# Nanobody substitutions against a GIN domain protein

The target is a putative auto-transporter adhesin head GIN domain-containing protein from Flavobacteriaceae.

Target sequence: MDELTVAIYGSSYLEIAEGTINRQVFRAYGESEVNTLGMNAGETKITAYGESNFRVNVSDRLKVTCYGETNVSYTGDPEVDKGIIIGEARIRKIG

Starting nanobody, numbered sequentially: QVQLQESGGGLEQAGDSLRLSCAASGLTFSTYAMGWFRQAPGKEREFVAYISSSGSSTYYTNSVKGRFTISRDNAKNTVYLQMNSLKPEDTAVYYCARDRSVGVIDPYGDYDYWGQGTQVTVSS

Backbone model:
Amino acid sequence: MDELTVAIYGSSYLEIAEGTINRQVFRAYGESEVNTLGMNAGETKITAYGESNFRVNVSDRLKVTCYGETNVSYTGDPEVDKGIIIGEARIRKIG
Amino acid sequence: QVQLQESGGGLEQAGDSLRLSCAASGLTFSTYAMGWFRQAPGKEREFVAYISSSGSSTYYTNSVKGRFTISRDNAKNTVYLQMNSLKPEDTAVYYCARDRSVGVIDPYGDYDYWGQGTQVTVSS
Repeated sequence: MDELTVAIYGSSYLEIAEGTINRQVFRAYGESEVNTLGMNAGETKITAYGESNFRVNVSDRLKVTCYGETNVSYTGDPEVDKGIIIGEARIRKIG
Repeated sequence: QVQLQESGGGLEQAGDSLRLSCAASGLTFSTYAMGWFRQAPGKEREFVAYISSSGSSTYYTNSVKGRFTISRDNAKNTVYLQMNSLKPEDTAVYYCARDRSVGVIDPYGDYDYWGQGTQVTVSS
């Protein structure tokens, strides 16, 4: 699979336990918890509106656009790019 | 003819457990993601849980997280919803649906087939 697009609404929880993909795209609206450490992604793009927490595994590129307060914890060694940040984005490597 | 049939609904007390099943017939099941929805009287249908075709990805509304578990058995063309720690607020008709989208996880996306529903009633 080349690309996965995920829409996340309201107060919700998404988990991806395993997989490999070239590119994944998250659009989060509201207060969401996302754990996709089990997905081996080349690129990950996050656009978050509201207060969300992401745990992702990314090898090549991680891009974060944020309107609100977003925490992104990642594994791997990607190039980290910040898009538009209105509010606060906390982006941290965790292993 | 594609059909989805829910079963396992019933009358329960708060704190009880119940397992819903949704069996598919006349359709390809194993390559499609599946969702559970519910509709309480006088309310709009709401998303409950979602599982990818392989079972590797799950998505829950927060009100059921930690209490409900979605799973599937592709050999039996069946998706399940294990409902633990039931609350009166869980009272609804529960529907399963097949997501025809490819490469997209969107709980309000493109569901092409829906079951007829099974009633779950939880008394306090």

All structures and outcomes here are computed rather than measured, so real binding may differ.

## CDR2 and CDR3 along the target's strands

Predicted engagement of the target by the S56E/S57A/P107S variant wanes sharply. In the starting binder, CDR2 residues Ser56 and Ser57 lie against target Glu18 and Ile16, and Pro107 of CDR3 rests on target Tyr9. The variant cannot be placed reliably. A new carboxylate beside Glu18 or the loss of the proline ring could be responsible.

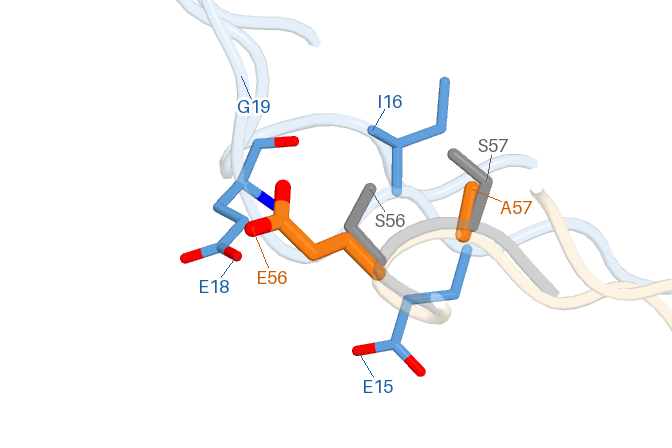
S56E and S57A overlaid on the earlier pose near target Glu15, Ile16 and Glu18, with old side chains gray, new ones orange and target residues blue. Throughout, dashed lines are the polar contacts of just the one model drawn; the description keeps to bonds found in a majority of the models.

With T58F and V104Y introduced, the binder's predicted affinity holds about steady. Phe58 keeps the backbone hydrogen bond to target Glu15 and also leans on that residue, while Tyr104 settles against target Thr5, which valine only grazes. The added contact brings no clear benefit, so the starting design remains the running best.

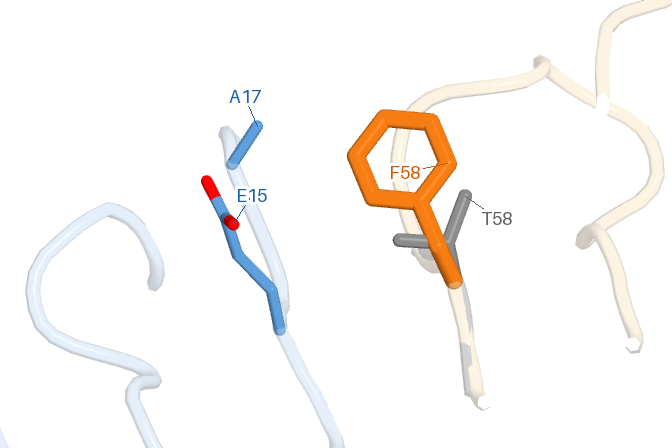
T58F beside target Glu15 and Ala17.

G103E with I105F, both in CDR3, strongly disfavors modelled binding. Binder Gly103 and Ile105 form backbone hydrogen bonds with target Thr5, and Ile105 also bonds to Ala7 and nestles against Leu4 and Val6. The variant has no dependable pose, perhaps because larger side chains disturb this close backbone pairing.

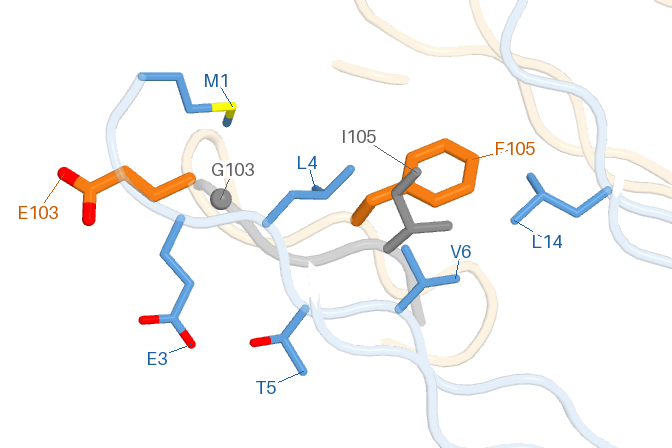
I105F and G103E near target Glu3, Leu4, Thr5 and Val6.

The computed interface for Y59S is likely worse than that of the running best. In CDR2, Tyr59 covers target Ile8, Ser12 and Leu14 and hydrogen bonds to Ser12 and the Tyr9 backbone. Serine is probably too short to span these residues, though the variant's placement is uncertain.

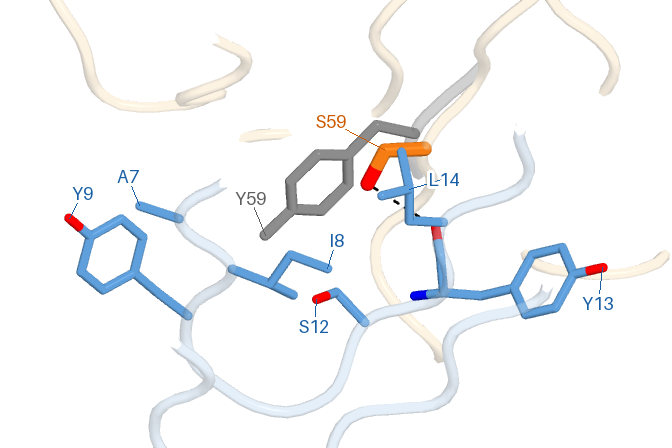
Y59S among target Ile8, Tyr9, Ser12 and Leu14.

Engagement by the Y59N/G103S variant is predicted to wane greatly, and no reliable complex emerges. Asparagine lacks the reach and aromatic surface of binder Tyr59, while serine adds a side chain where Gly103 pairs with target Thr5. Either substitution could contribute.

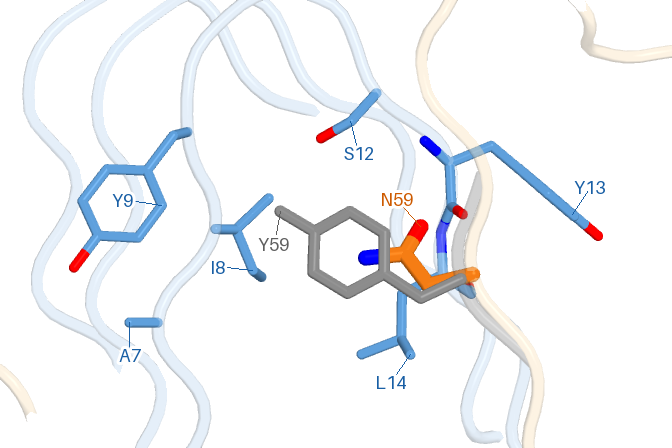
Y59N overlaid on the earlier pose, with target Ile8, Tyr9, Ser12 and Leu14.

## CDR2 beside target Glu15

With T58L introduced, predicted affinity rises substantially, and this variant becomes the running best. Leu58 makes the same backbone hydrogen bond to target Glu15 as threonine. Elsewhere, binder Tyr59 trades its bond to target Ser12 for one to the Ala7 backbone, binder Asn62 gains a bond to target Ser11, and binder Ser57 eases away from target Ile16. Leucine may let the paired strands settle differently, but its own contacts do not explain the gain.

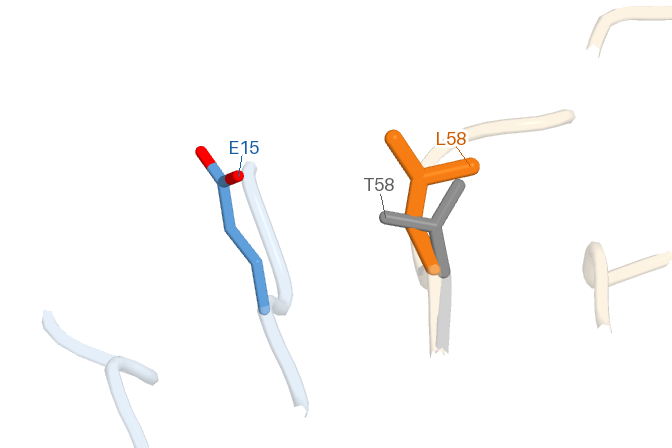
T58L next to target Glu15.

Together, S56R, S57H and L58E strongly disfavor predicted binding. In the running best, the backbones of Ser56 and Leu58 bond to target Ala17 and Glu15. The variant finds no convincing position. Glu58 may be repelled by target Glu15, and two bulkier neighbors may crowd the pairing.

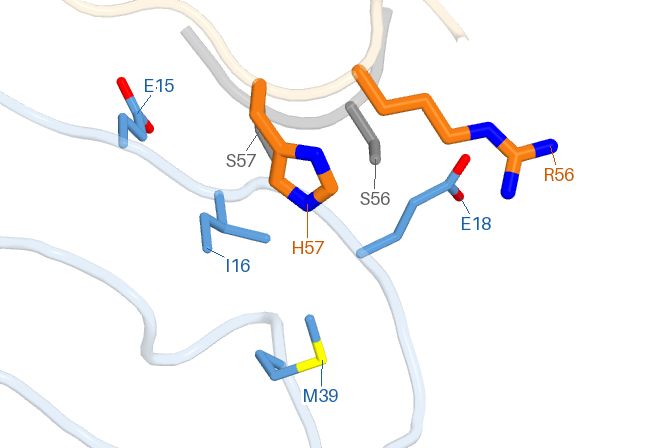
S56R and S57H near target Glu15, Ile16 and Glu18.

For S56G/L58T/Y108F, the modelled interface is likely far worse than that of the running best. The binder loses the serine side chain that meets target Glu18, the favorable Leu58, and the hydroxyl of Tyr108, which rests on target Tyr9. Without a trustworthy pose, the return to threonine is the main suspect, given the result for T58L.

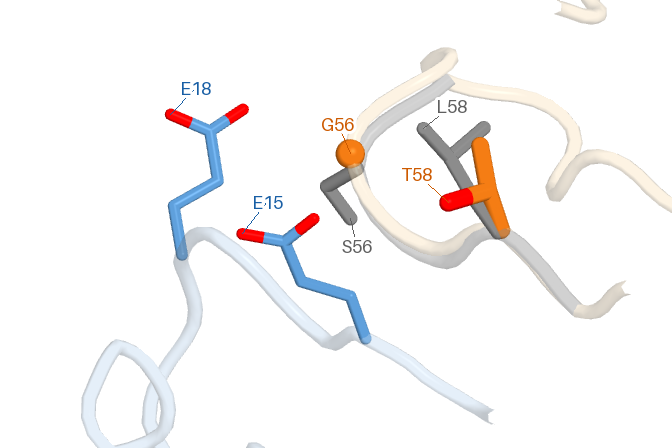
S56G and L58T with target Glu15 and Glu18.

## The contacts around target Tyr9 and Ile16

Expected engagement by the D106R/Y108I variant wanes steeply. Binder Asp106 touches target Ala7 and hydrogen bonds to Tyr9, which binder Tyr108 also contacts. Reversing a charge and removing an aromatic ring plausibly disrupts this CDR3 patch, although the new contacts cannot be determined.

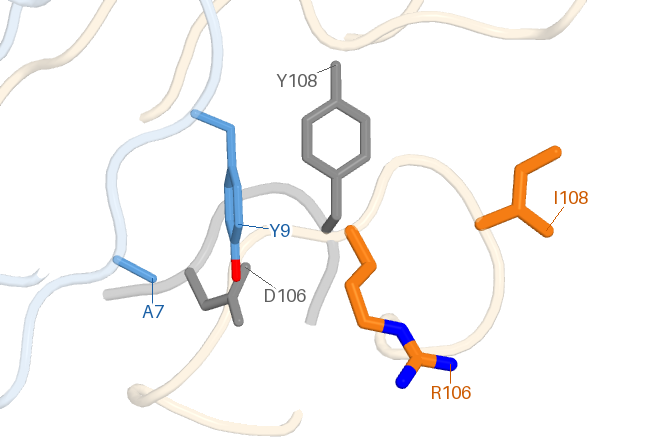
D106R and Y108I overlaid on the earlier pose beside target Ala7 and Tyr9.

With S57R, L58F and G103M introduced, computed affinity falls a long way and the pose becomes uncertain. Binder Ser57 only brushes target Glu15 and Ile16, while Leu58 and Gly103 pair with the target backbone. Extra bulk in both loops may interfere, but no single substitution can be blamed.

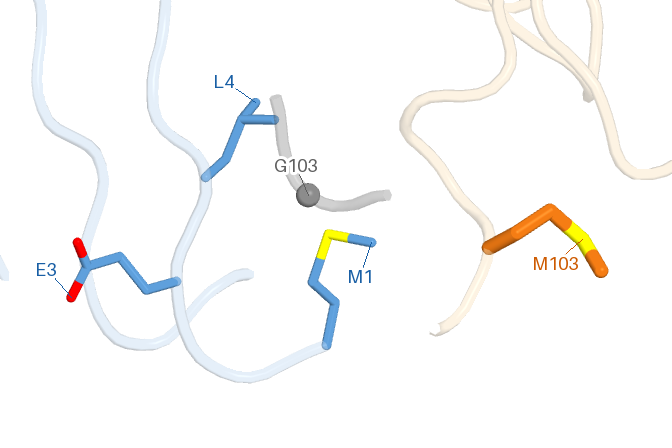
G103M overlaid on the earlier pose near target Met1, Glu3 and Leu4.

S57K with L58G in CDR2 heavily disfavors modelled binding, leaving no credible placement. Glycine may loosen the backbone that bonds to target Glu15, and lysine may be too long for the spot serine occupies near target Ile16.

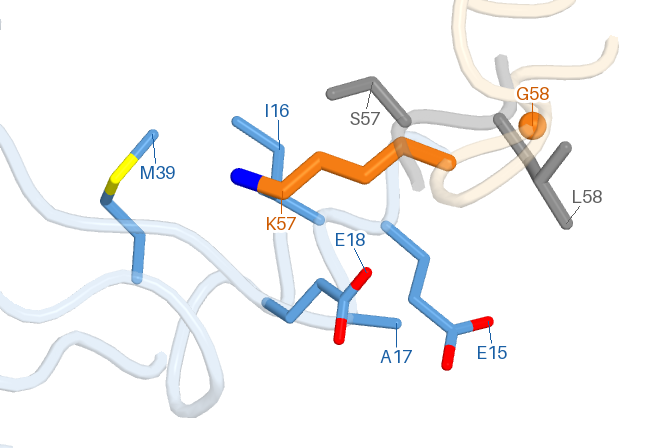
L58G and S57K overlaid on the earlier pose along target Glu15 to Glu18.

The predicted interface for I105L/P107K/Y108R is likely much worse than that of the running best. The substitutions reshape the side chain on target Leu4 and Val6 and replace the rings on target Tyr9 with flexible, positively charged groups. Poorer CDR3 fit is a reasonable inference, with no reliable structure to confirm it.

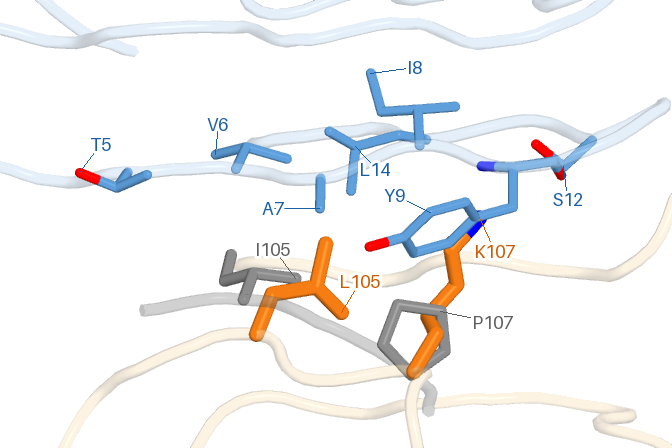
I105L and P107K overlaid on the earlier pose along target Thr5 to Tyr9.

## CDR2 along target Tyr13 to Glu18, and the CDR3 flanks

Predicted engagement by the Y59S variant, now made alongside Leu58, wanes. Ser59 still touches target Leu14 and bonds to the Tyr13 backbone. It gives up tyrosine's contacts with target Ile8 and Ser12 and its bonds to the Ala7 and Tyr9 backbones, apparently a poor trade in this setting.

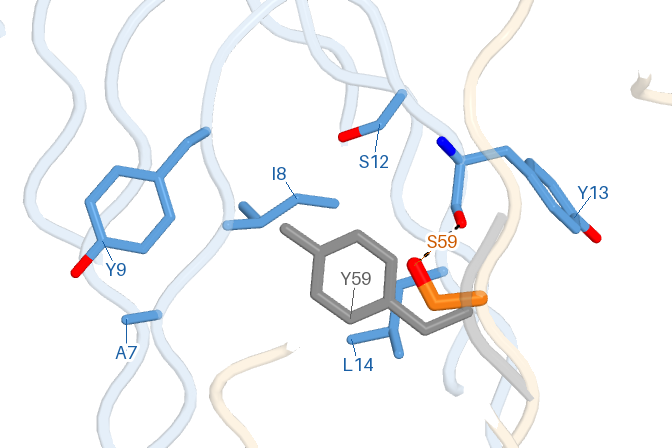
Y59S with target Ala7, Ile8, Tyr9, Tyr13 and Leu14.

With S56G and L58T introduced, expected affinity falls sharply, and the binder's position along target Glu15 and Glu18 is no longer certain. Binder Tyr108 is intact here, so this pair is enough for a large loss without Y108F.

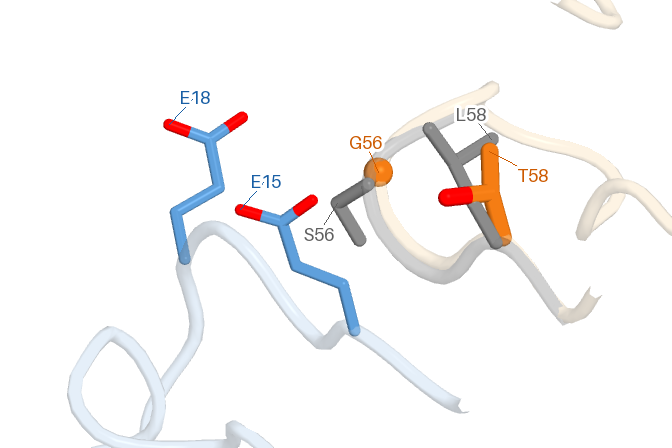
S56G and L58T beside target Glu15 and Glu18.

S57A with V104R favors predicted binding, and both are carried forward. Ala57 sits against target Ile16, which serine only skims, whereas Arg104, like valine, hardly reaches target Leu4 and Thr5. Binder Ser56 loses its contact with target Glu18, and Tyr59 its bond to target Ala7. A methyl group against isoleucine is a plausible gain, though the two substitutions are not separated.

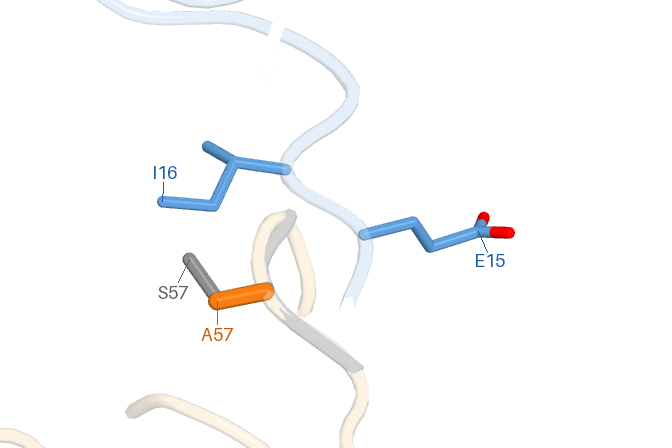
S57A near target Glu15 and Ile16.

For L58F/Y59S/Y108Q, the computed interface is likely better than that of the running best, which this variant replaces. Phe58 keeps the backbone bond and side contact that Leu58 by now makes with target Glu15. Ser59 gives up tyrosine's wider reach but touches target Leu14 and bonds to the Tyr13 backbone. Gln108 stays on target Tyr9 and adds a hydrogen bond to its backbone.

CDR3 also adjusts: Ile105 reaches target Ile16, Gly103 loses its bond to target Thr5, and Asp106 loses its contact with target Ala7 and its bond to Tyr9. Since Y59S alone is unfavorable, its companions seem to offset or alter its effect.

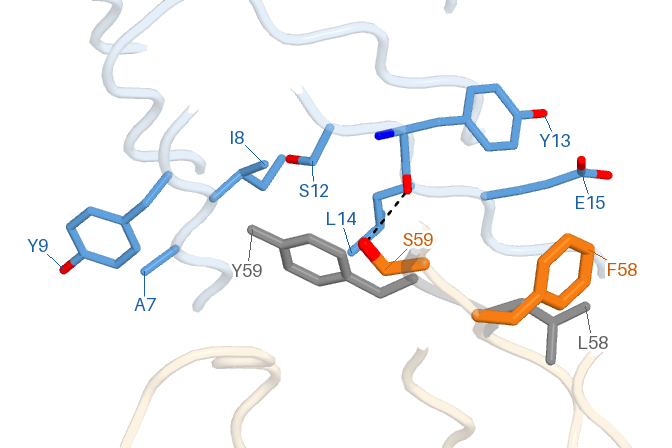
Y59S and L58F with target Ile8, Tyr13, Leu14 and Glu15.

Modelled engagement by the F58H/R104Y variant wanes markedly. His58 retains phenylalanine's contacts with target Glu15 and adds a hydrogen bond, while Tyr104 lies on target Thr5 as Arg104 now does. These contacts do not account for the drop. Position 58 may prefer a nonpolar group, or arginine's charge may suit this acidic stretch of the target.

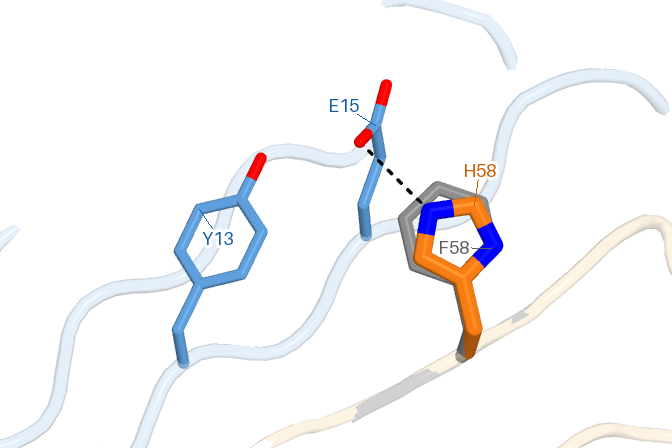
F58H beside target Tyr13 and Glu15.

With S59V introduced, predicted affinity falls. Valine still meets target Leu14 but has no hydroxyl to bond to the Tyr13 backbone. Binder Asn62 picks up a bond to that backbone, yet Phe58 stops leaning on target Glu15 and Gln108 loses its bond to target Tyr9. A small side chain at 59 appears to do better with a hydroxyl.

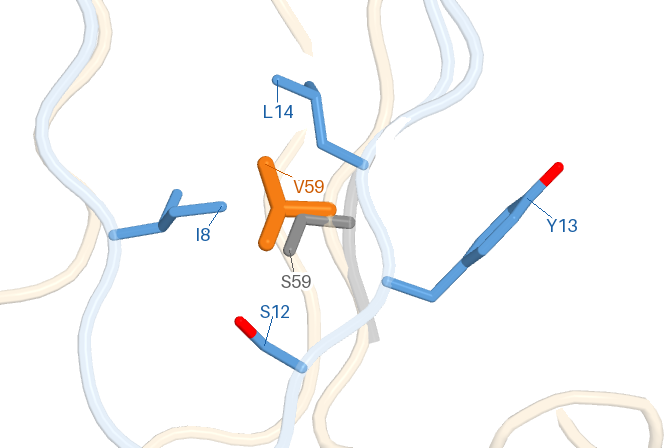
S59V among target Ile8, Ser12, Tyr13 and Leu14.

F58T with Q108Y, restoring two starting residues, strongly disfavors computed binding. Thr58 keeps only the backbone bond to target Glu15, and Tyr108 touches target Tyr9 without bonding to its backbone. Binder Gly103 and Asp106 regain contacts with target Thr5 and Ala7, apparently too little to compensate.

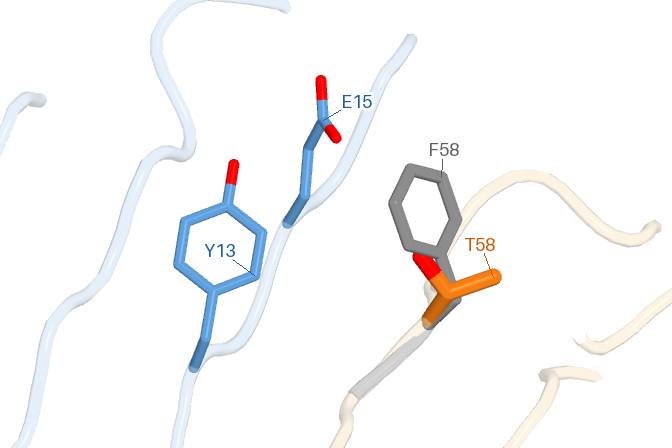
F58T next to target Tyr13 and Glu15.

## The whole interface

The best design overall carries S57A, T58F, Y59S, V104R and Y108Q. It has a confidently modelled interface and is predicted to bind far better than the starting nanobody.

Final sequence: QVQLQESGGGLEQAGDSLRLSCAASGLTFSTYAMGWFRQAPGKEREFVAYISSSGSAFSYTNSVKGRFTISRDNAKNTVYLQMNSLKPEDTAVYYCARDRSVGRIDPQGDYDYWGQGTQVTVSS

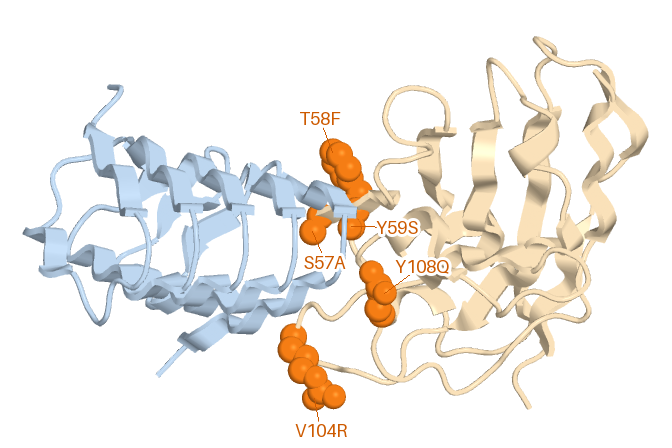
The final complex, with the target pale blue, the binder pale orange and side chains that differ from the start as orange spheres.

The predictions favor a binder that pairs its backbone with the target in two places. Binder positions 56, 58, 60 and 62 bond to target Ala17, Glu15, Tyr13 and Ser11, with framework Lys65 also resting on Tyr13. In CDR3, Ile105 bonds to target Thr5 and Ala7 while its side chain covers Leu4, Val6 and Ile16.

The clearest preference is for a sizeable nonpolar residue at binder position 58: leucine helps on its own, whereas phenylalanine appears in an improvement only alongside other substitutions. At 59, tyrosine beats serine in single substitutions, but serine works with Phe58 and Gln108 and there beats valine. Small Ala57 against target Ile16, Arg104 on target Thr5 and hydrogen-bonding Gln108 at target Tyr9 are favored as parts of combinations.

The predictions argue against threonine, glycine, histidine or glutamate at 58, long charged residues at 56 and 57, and replacing Gly103 or Ile105 to Pro107. Most of these warnings come from combined substitutions, so individual blame is uncertain. An extra hydrogen bond does not by itself ensure better predicted binding.